# Reshaping a nanobody against an archaeal cytidylate kinase

The starting design is a 123-residue nanobody with no reliably predicted way of sitting on its target, an archaeal cytidylate kinase. All structures and binding changes here are computed, not measured.

Target: MDSHIEQFQEDREKESEIVVTVDGPSGSGKGTLGKYIAEKLGIKHFSAGDFFRSIAEDRGITHTELAEIADKETDIEVDRRTLEKGLEESCVIDGRLPSWVLGDYSDLKVYLTADLEERARRIAEREDKDIEKVEEETRKRDEENRRRYSEYYGIDTENLDIYDLVIDNTEISIEEQEQMINKVLKQKFPEYYRR

Starting binder: QWQLVESGGGLVQAGGSLRLSCTASGFTISSYGMGWYRQTAGNEREWVAFINFKGRTRYADSVKGRFTISRDNAKNTVYLQMNSLKPEDTAVYYCAAFDGYILLIKLRELLYWGQGTPVTVSS

Predicted structure:
Amino acid sequence: MDSHIEQFQEDREKESEIVVTVDGPSGSGKGTLGKYIAEKLGIKHFSAGDFFRSIAEDRGITHTELAEIADKETDIEVDRRTLEKGLEESCVIDGRLPSWVLGDYSDLKVYLTADLEERARRIAEREDKDIEKVEEETRKRDEENRRRYSEYYGIDTENLDIYDLVIDNTEISIEEQEQMINKVLKQKFPEYYRR
Amino acid sequence: QWQLVESGGGLVQAGGSLRLSCTASGFTISSYGMGWYRQTAGNEREWVAFINFKGRTRYADSVKGRFTISRDNAKNTVYLQMNSLKPEDTAVYYCAAFDGYILLIKLRELLYWGQGTPVTVSS
Repeated sequence: MDSHIEQFQEDREKESEIVVTVDGPSGSGKGTLGKYIAEKLGIKHFSAGDFFRSIAEDRGITHTELAEIADKETDIEVDRRTLEKGLEESCVIDGRLPSWVLGDYSDLKVYLTADLEERARRIAEREDKDIEKVEEETRKRDEENRRRYSEYYGIDTENLDIYDLVIDNTEISIEEQEQMINKVLKQKFPEYYRR
Repeated sequence: QWQLVESGGGLVQAGGSLRLSCTASGFTISSYGMGWYRQTAGNEREWVAFINFKGRTRYADSVKGRFTISRDNAKNTVYLQMNSLKPEDTAVYYCAAFDGYILLIKLRELLYWGQGTPVTVSS
């Protein structure tokens, strides 16, 4: 059984020089890290949300309206746009699965995670919600996503073997995380790295 | 000068146990993550286990429940307790040191490596 990802990846030409992908669950801070990496390398940053909003714009509806009707075909279109962006120009892409979507076209695959409780706390603070309700919602969302990703893509998101770098930021500061990623970027992309 | 020295490897029958040690000199491991990797002939090194500077651990799926990584900062040593060994666990086992907040890194040029200790599990 071939996934739509394998079909999208087949026989493509990469015009971009550098693609970095940052995967991780909700509340891990992947967008913040992705923006940081893009700044340090002097390249653009995109998120799955950017592609989702672009789909809504193309259809003449709001982001909220698209979210109410989104289905498997919407997820497939986000993946298509994700791959196409990474092939067209150097960028950092963050989301749940961009490392899988880009495959070998990604030059650095990063997984950013934190303990469920900490991720829920971050989400609850950001959205001004009850932490116990958010924790349960986050657990259910993680479980549903795992099942959906296995069914739609044939992948196990708990399998970390594809990643070049896995960071658990449960107990570290943003400064400490930045110091760690700077060492990787300087070694891997010395011509692009900005001090 | 930094040095990592692995010990405790050897020949063991399937179902048996071994305890690997990795002792550091020239630096203190207290602020570093420590990992174990293994390599079979003709293949790249694969990650086995990781312990960060605060003691959080992660394991490859193939060894979960059978292997335990631990650290003793006072002895400047990290251990790998290997139980219920299988023939497929046969490999040269390497210790590595890296930034204390990284759980896993496959960018081998960013790791500081020991020299390895061979383990053979006979059927």

Numbering runs sequentially along each chain, without an antibody scheme.

## Trial 1: Ile105Val and Leu110Arg

If the binder takes valine in place of Ile105 and arginine in place of Leu110, binding is predicted to go down. Neither this CDR3 variant nor the start docks convincingly, so contacts offer no explanation. The start remains the parent sequence.

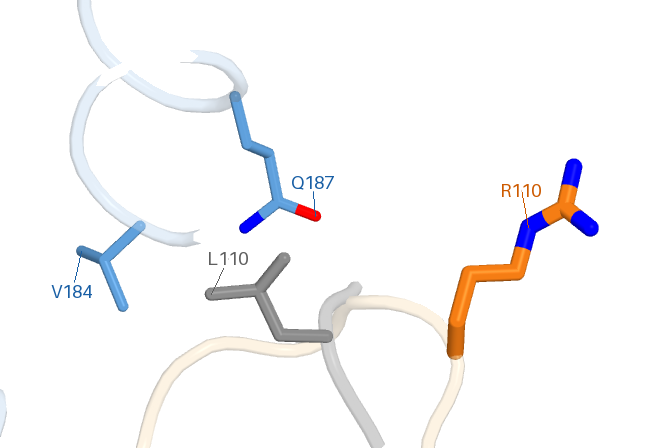
Arginine (orange) in place of Leu110 (gray), with target Val184 and Gln187 (blue). Only one of the repeated predictions is pictured each time, with dashes for its possible hydrogen bonds; the text goes by what most predictions agree on, which may be fewer bonds.

## Trial 2: Lys54Arg and Ile102Val

With arginine in place of Lys54 and valine in place of Ile102, predicted affinity improves, and both are kept. A defined pose appears: Arg54 in CDR2 forms a salt bridge with target Glu171, while Val102 in CDR3 rests against target Leu165 and Met180. Either the charge pairing or the hydrophobic fit could be responsible.

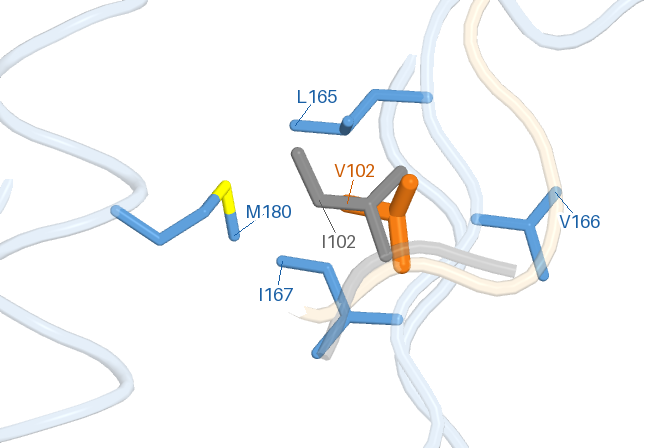
Valine in place of Ile102, with target Leu165, Val166, Ile167 and Met180.

## Trial 3: Val102Ile and Leu104Lys

The binder with isoleucine in place of Val102 and lysine in place of Leu104 is predicted to fall far short of the parent sequence. Its placement becomes uncertain. In the parent, Leu104 in CDR3 lies against target Val166, their backbones hydrogen-bonded. Extra bulk at 102 or lysine at 104 might disturb this stretch.

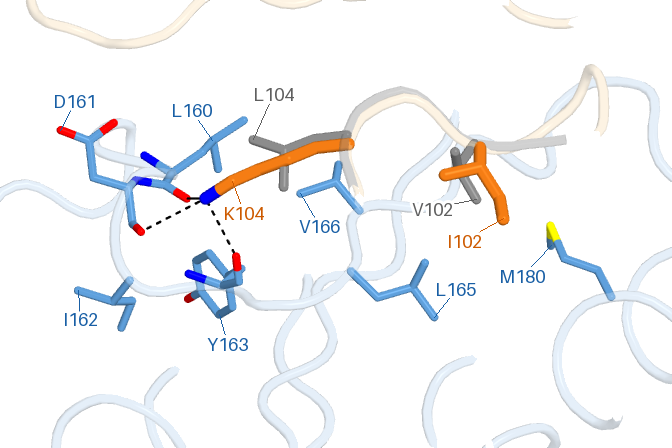
Isoleucine and lysine in place of Val102 and Leu104, with target Leu165, Val166 and Met180.

## Trial 4: Leu104Trp and Leu107Arg

With tryptophan in place of Leu104 and arginine in place of Leu107, affinity is estimated to be far below the parent's. No dependable pose remains. Leu107 in CDR3 normally meets target Leu108, Asp164 and Val184, a largely hydrophobic patch that may reject arginine, though the bulky tryptophan is also suspect.

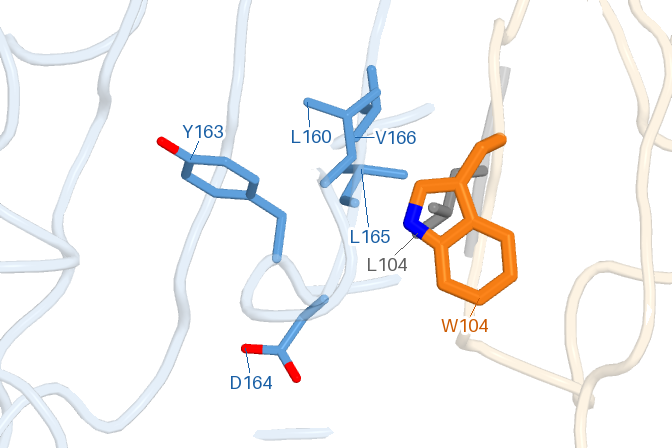
Tryptophan in place of Leu104, with target Leu160, Tyr163 and Val166.

## Trial 5: Tyr101Arg and Leu110Val

Modeling suggests that arginine in place of Tyr101 and valine in place of Leu110 greatly loosen binding. In the parent's CDR3, Tyr101 covers target Ile172, and Leu110 reaches target Val184 and Gln187 on a helix. The variant has no settled position, perhaps because one or both mutations sacrifice hydrophobic contact.

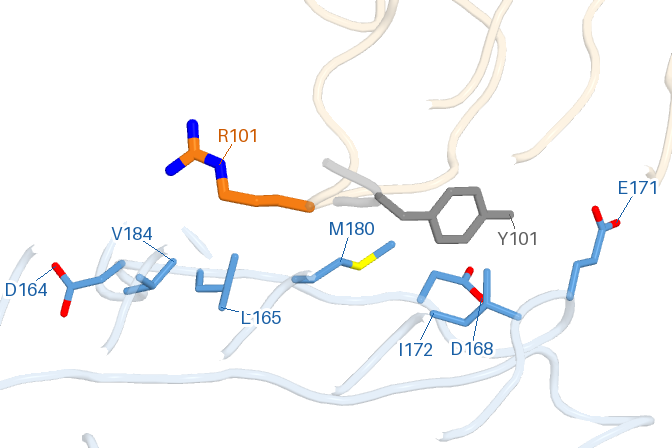
Arginine in place of Tyr101, with target Asp168, Glu171 and Ile172.

## Trial 6: Phe53Val and Tyr101Ser

When valine in place of Phe53 and serine in place of Tyr101 are introduced, predicted binding improves greatly, giving a new parent sequence. Position 53 in CDR2 has no consistent target contact either way, and Ser101 merely grazes target Met180 instead of covering Ile172.

The benefit may be indirect. Binder Arg58 gains a salt bridge to target Asp168, and Val102 and Ile105 reach target Ile167 and Leu160, respectively, although other contacts go, including Leu104's backbone bond.

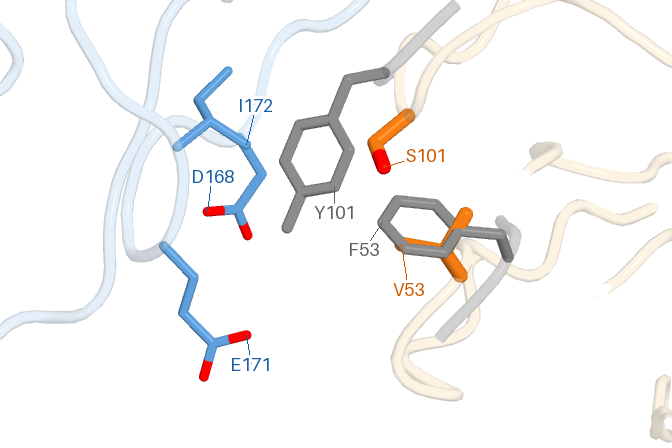
Valine and serine in place of Phe53 and Tyr101, with target Asp168, Glu171 and Ile172.

## Trial 7: Arg54Ser and Leu110Lys

If the binder takes serine in place of Arg54 and lysine in place of Leu110, binding is expected to drop sharply. The pose becomes unreliable. Serine probably cannot reach target Glu171 as arginine does, and lysine would bring charge beside target Val184; either could be costly.

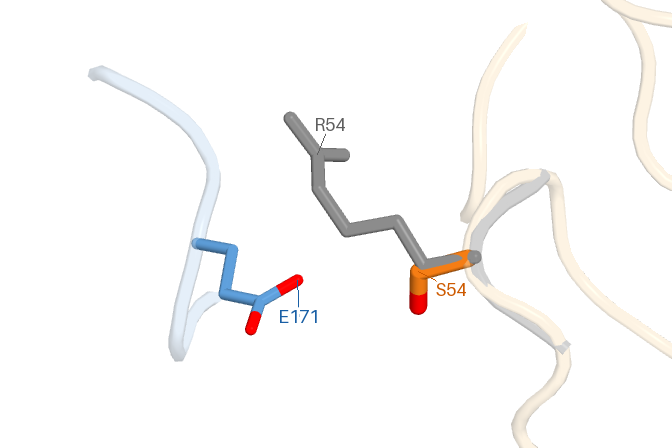
Serine in place of Arg54, with target Glu171, the variant overlaid on the parent's pose.

## Trial 8: Arg56Asn and Ile105Tyr

With asparagine in place of Arg56 and tyrosine in place of Ile105, predicted affinity worsens severely, and docking is again uncertain. Neutral asparagine cannot reproduce Arg56's salt bridges from CDR2 to target Asp115 and Asp168. Tyrosine may also crowd the spot where Ile105 touches target Leu160 and Tyr163 and bonds to the backbone of target Asp164.

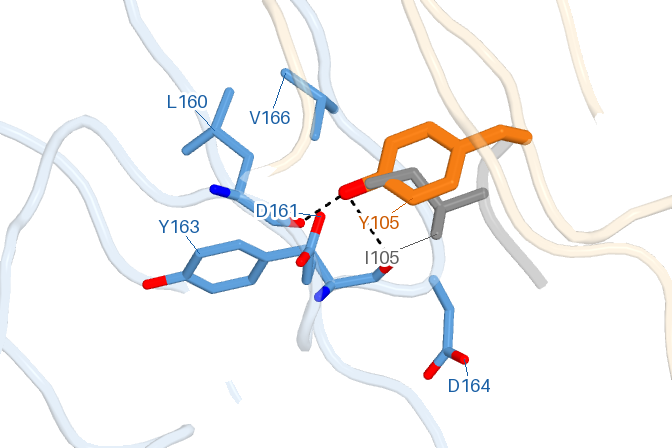
Tyrosine in place of Ile105, with target Leu160, Tyr163 and Asp164.

## Trial 9: Arg58Asn and Leu107Phe

The binder with asparagine in place of Arg58 and phenylalanine in place of Leu107 is predicted to outbind the parent sequence, and succeeds it. The larger ring keeps leucine's contacts with target Asp164 and Val184 and adds target Leu108 and Lys188.

In CDR2, Asn58 gives up target Val166 and Asp168 and only brushes target Leu160. However, binder Asn52 now hydrogen-bonds to target Asp168, and Arg54 pairs with target Asp115 and Asp168. Either loop could supply the gain.

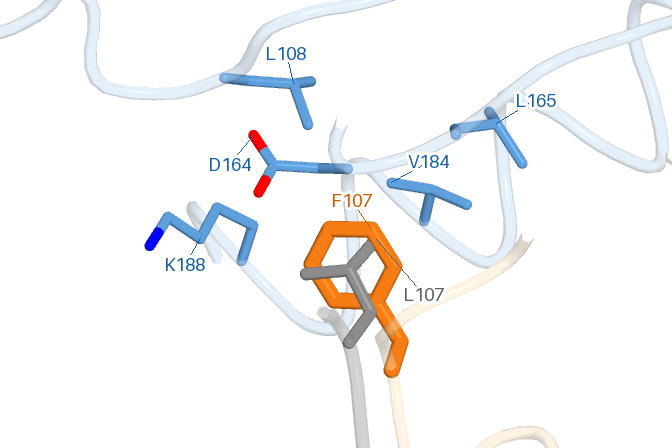
Phenylalanine in place of Leu107, with target Leu108, Asp164, Val184 and Lys188.

## Trial 10: Tyr59Asn and Leu104Arg

With asparagine in place of Tyr59 and arginine in place of Leu104, estimated affinity is close to that of the parent, which stays. Position 59 in CDR2 skims target Asp161 either way. Like leucine in this parent, Arg104 bonds backbone to backbone with target Val166, and it adds hydrogen bonds to the backbone of target Asp161 and Tyr163. Binder Lys106 loses its bonds to those two, so the changes may cancel.

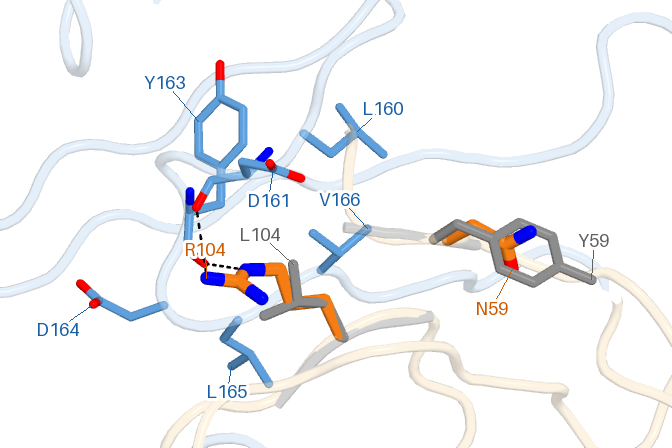
Asparagine and arginine in place of Tyr59 and Leu104, with target Asp161, Tyr163 and Val166.

## Trial 11: Asn52Phe

The modeled complex suggests that phenylalanine in place of Asn52 loosens binding greatly. This CDR2 position trades its hydrogen bond to target Asp168 for a nonpolar ring against the acid. Binder Arg54 and Arg56 also lose salt bridges to target Asp168 and Asp115, respectively, and new contacts elsewhere apparently cannot compensate.

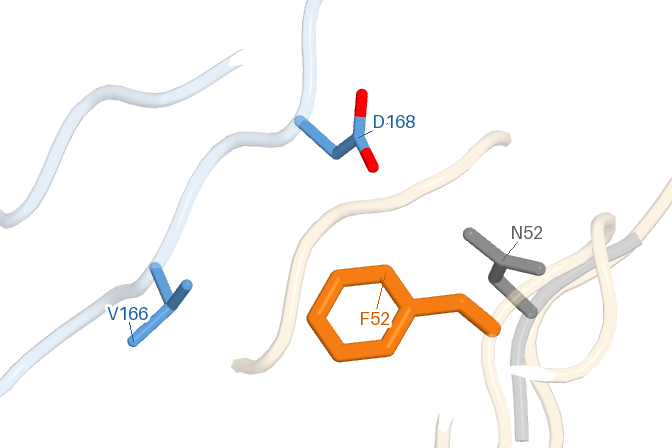
Phenylalanine in place of Asn52, with target Val166 and Asp168.

## Trial 12: Val53Ser

When serine is introduced in place of Val53, predicted binding is essentially unchanged, and valine stays. Neither side chain steadily engages the target, which probably explains the tolerance.

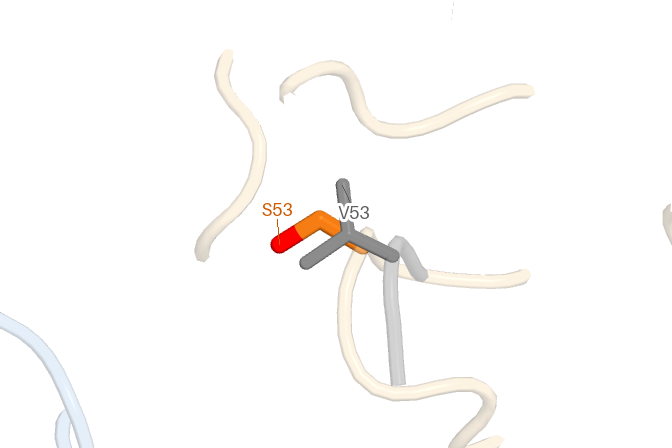
Serine in place of Val53, with no target residue close enough to draw.

## Trial 13: Tyr59His

If the binder takes histidine in place of Tyr59, binding is predicted to go up, and this becomes the parent sequence. Both rings only graze target Asp161, and binder Leu104 loses contact with target Asp164, so the contacts do not explain the gain.

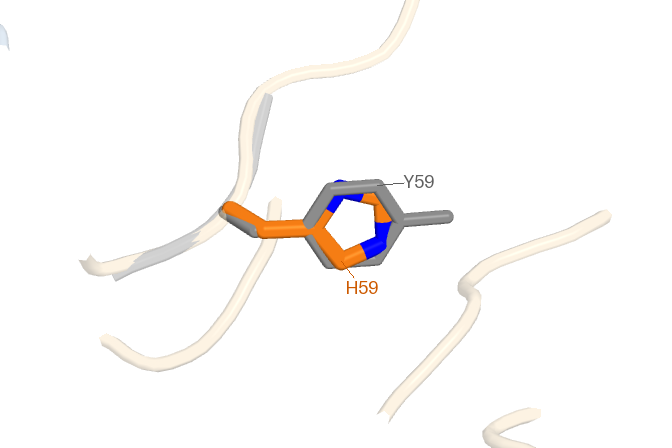
Histidine in place of Tyr59, with no target residue close enough to draw.

## Trial 14: Phe107Leu

With leucine in place of Phe107, predicted affinity is maintained; the parent keeps phenylalanine. Leucine still reaches target Val184 and Lys188, though not target Leu108 or Asp164. The ring seems dispensable, hinting that Asn58 contributes to the gain in trial 9.

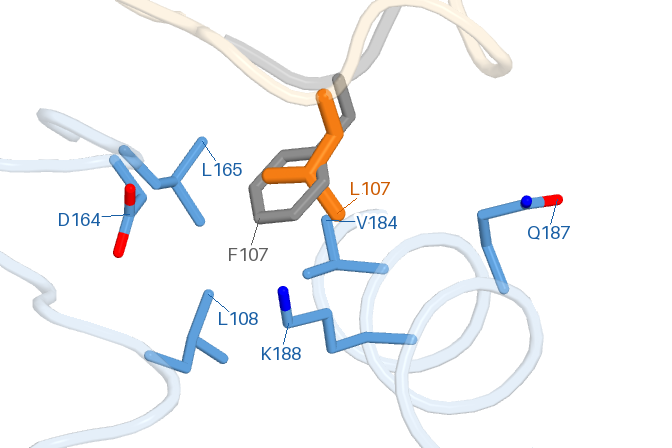
Leucine in place of Phe107, with target Leu108, Asp164, Val184 and Lys188.

## Trial 15: Ser101Tyr

The binder with tyrosine in place of Ser101 is predicted to match the parent sequence, so serine stays. Both residues touch target Ile172 and bond backbone to backbone with target Asp168. Trial 6 may therefore owe more to removing Phe53, although the surrounding sequence now differs.

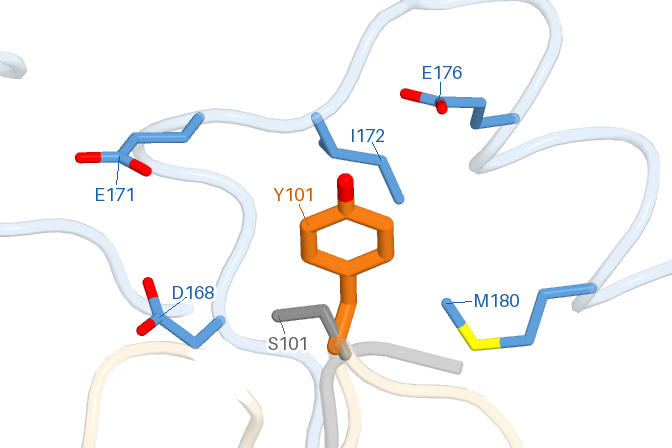
Tyrosine in place of Ser101, with target Asp168, Glu171 and Ile172.

## Trial 16: Arg54Gly and Leu104Ile

With glycine in place of Arg54 and isoleucine in place of Leu104, affinity is estimated to be far below the parent's. Glycine forfeits the salt bridges to target Asp115 and Asp168, and binder Asn52 loses its hydrogen bond. Ile104 loses the backbone bond to target Val166, perhaps because it branches close to the main chain. Either mutation could account for the drop.

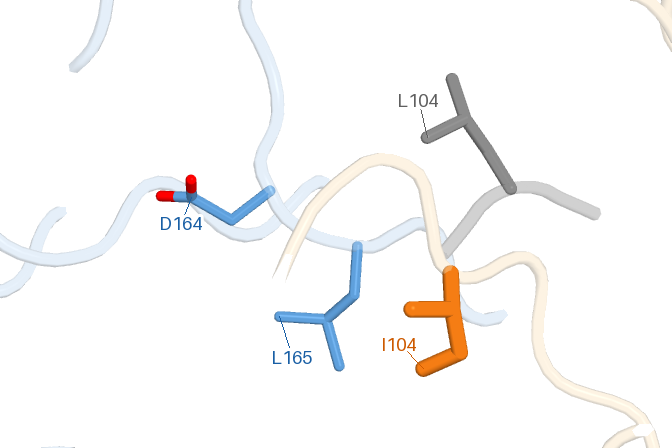
Isoleucine in place of Leu104, with target Asp164 and Leu165, the parent overlaid on the variant's pose.

## The resulting design

The best design comes from trial 13 and carries Val53, Arg54, Asn58, His59, Ser101, Val102 and Phe107. Its interface is confidently modeled, and it is predicted to bind far better than the start.

Final binder: QWQLVESGGGLVQAGGSLRLSCTASGFTISSYGMGWYRQTAGNEREWVAFINVRGRTNHADSVKGRFTISRDNAKNTVYLQMNSLKPEDTAVYYCAAFDGSVLLIKFRELLYWGQGTPVTVSS

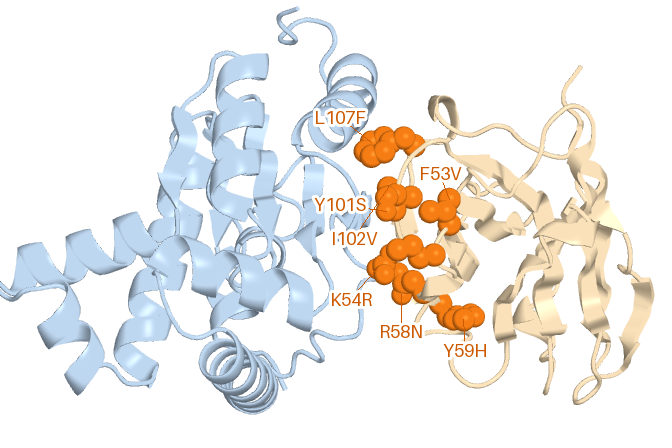
The final complex, with the target pale blue, the binder pale orange and the mutated side chains as orange spheres.

## What this target wants

The predictions favor a CDR3 that runs along the target's strand, with binder positions 101, 103, 104 and 106 bonding to the backbone of target Asp168, Val166 and Asp164. Serine or tyrosine suits 101, and leucine or apparently arginine suits 104. Hydrophobic side chains flank this pairing: binder Val102 and Ile105 against target Leu165, and Leu110 with phenylalanine or leucine at 107 against the helix around target Val184.

In CDR2, they favor Asn52, Arg54 and Arg56 facing the acidic patch of target Asp115 and Asp168, along with a small residue at 53 and, for unclear reasons, histidine at 59.

The clearest thing to avoid is phenylalanine at binder position 52. The predictions also discourage removing Arg54 or Arg56, placing positive charge at 101, 107 or 110, tyrosine at 105, and lysine, tryptophan or isoleucine at 104, though these warnings all rest on paired mutations.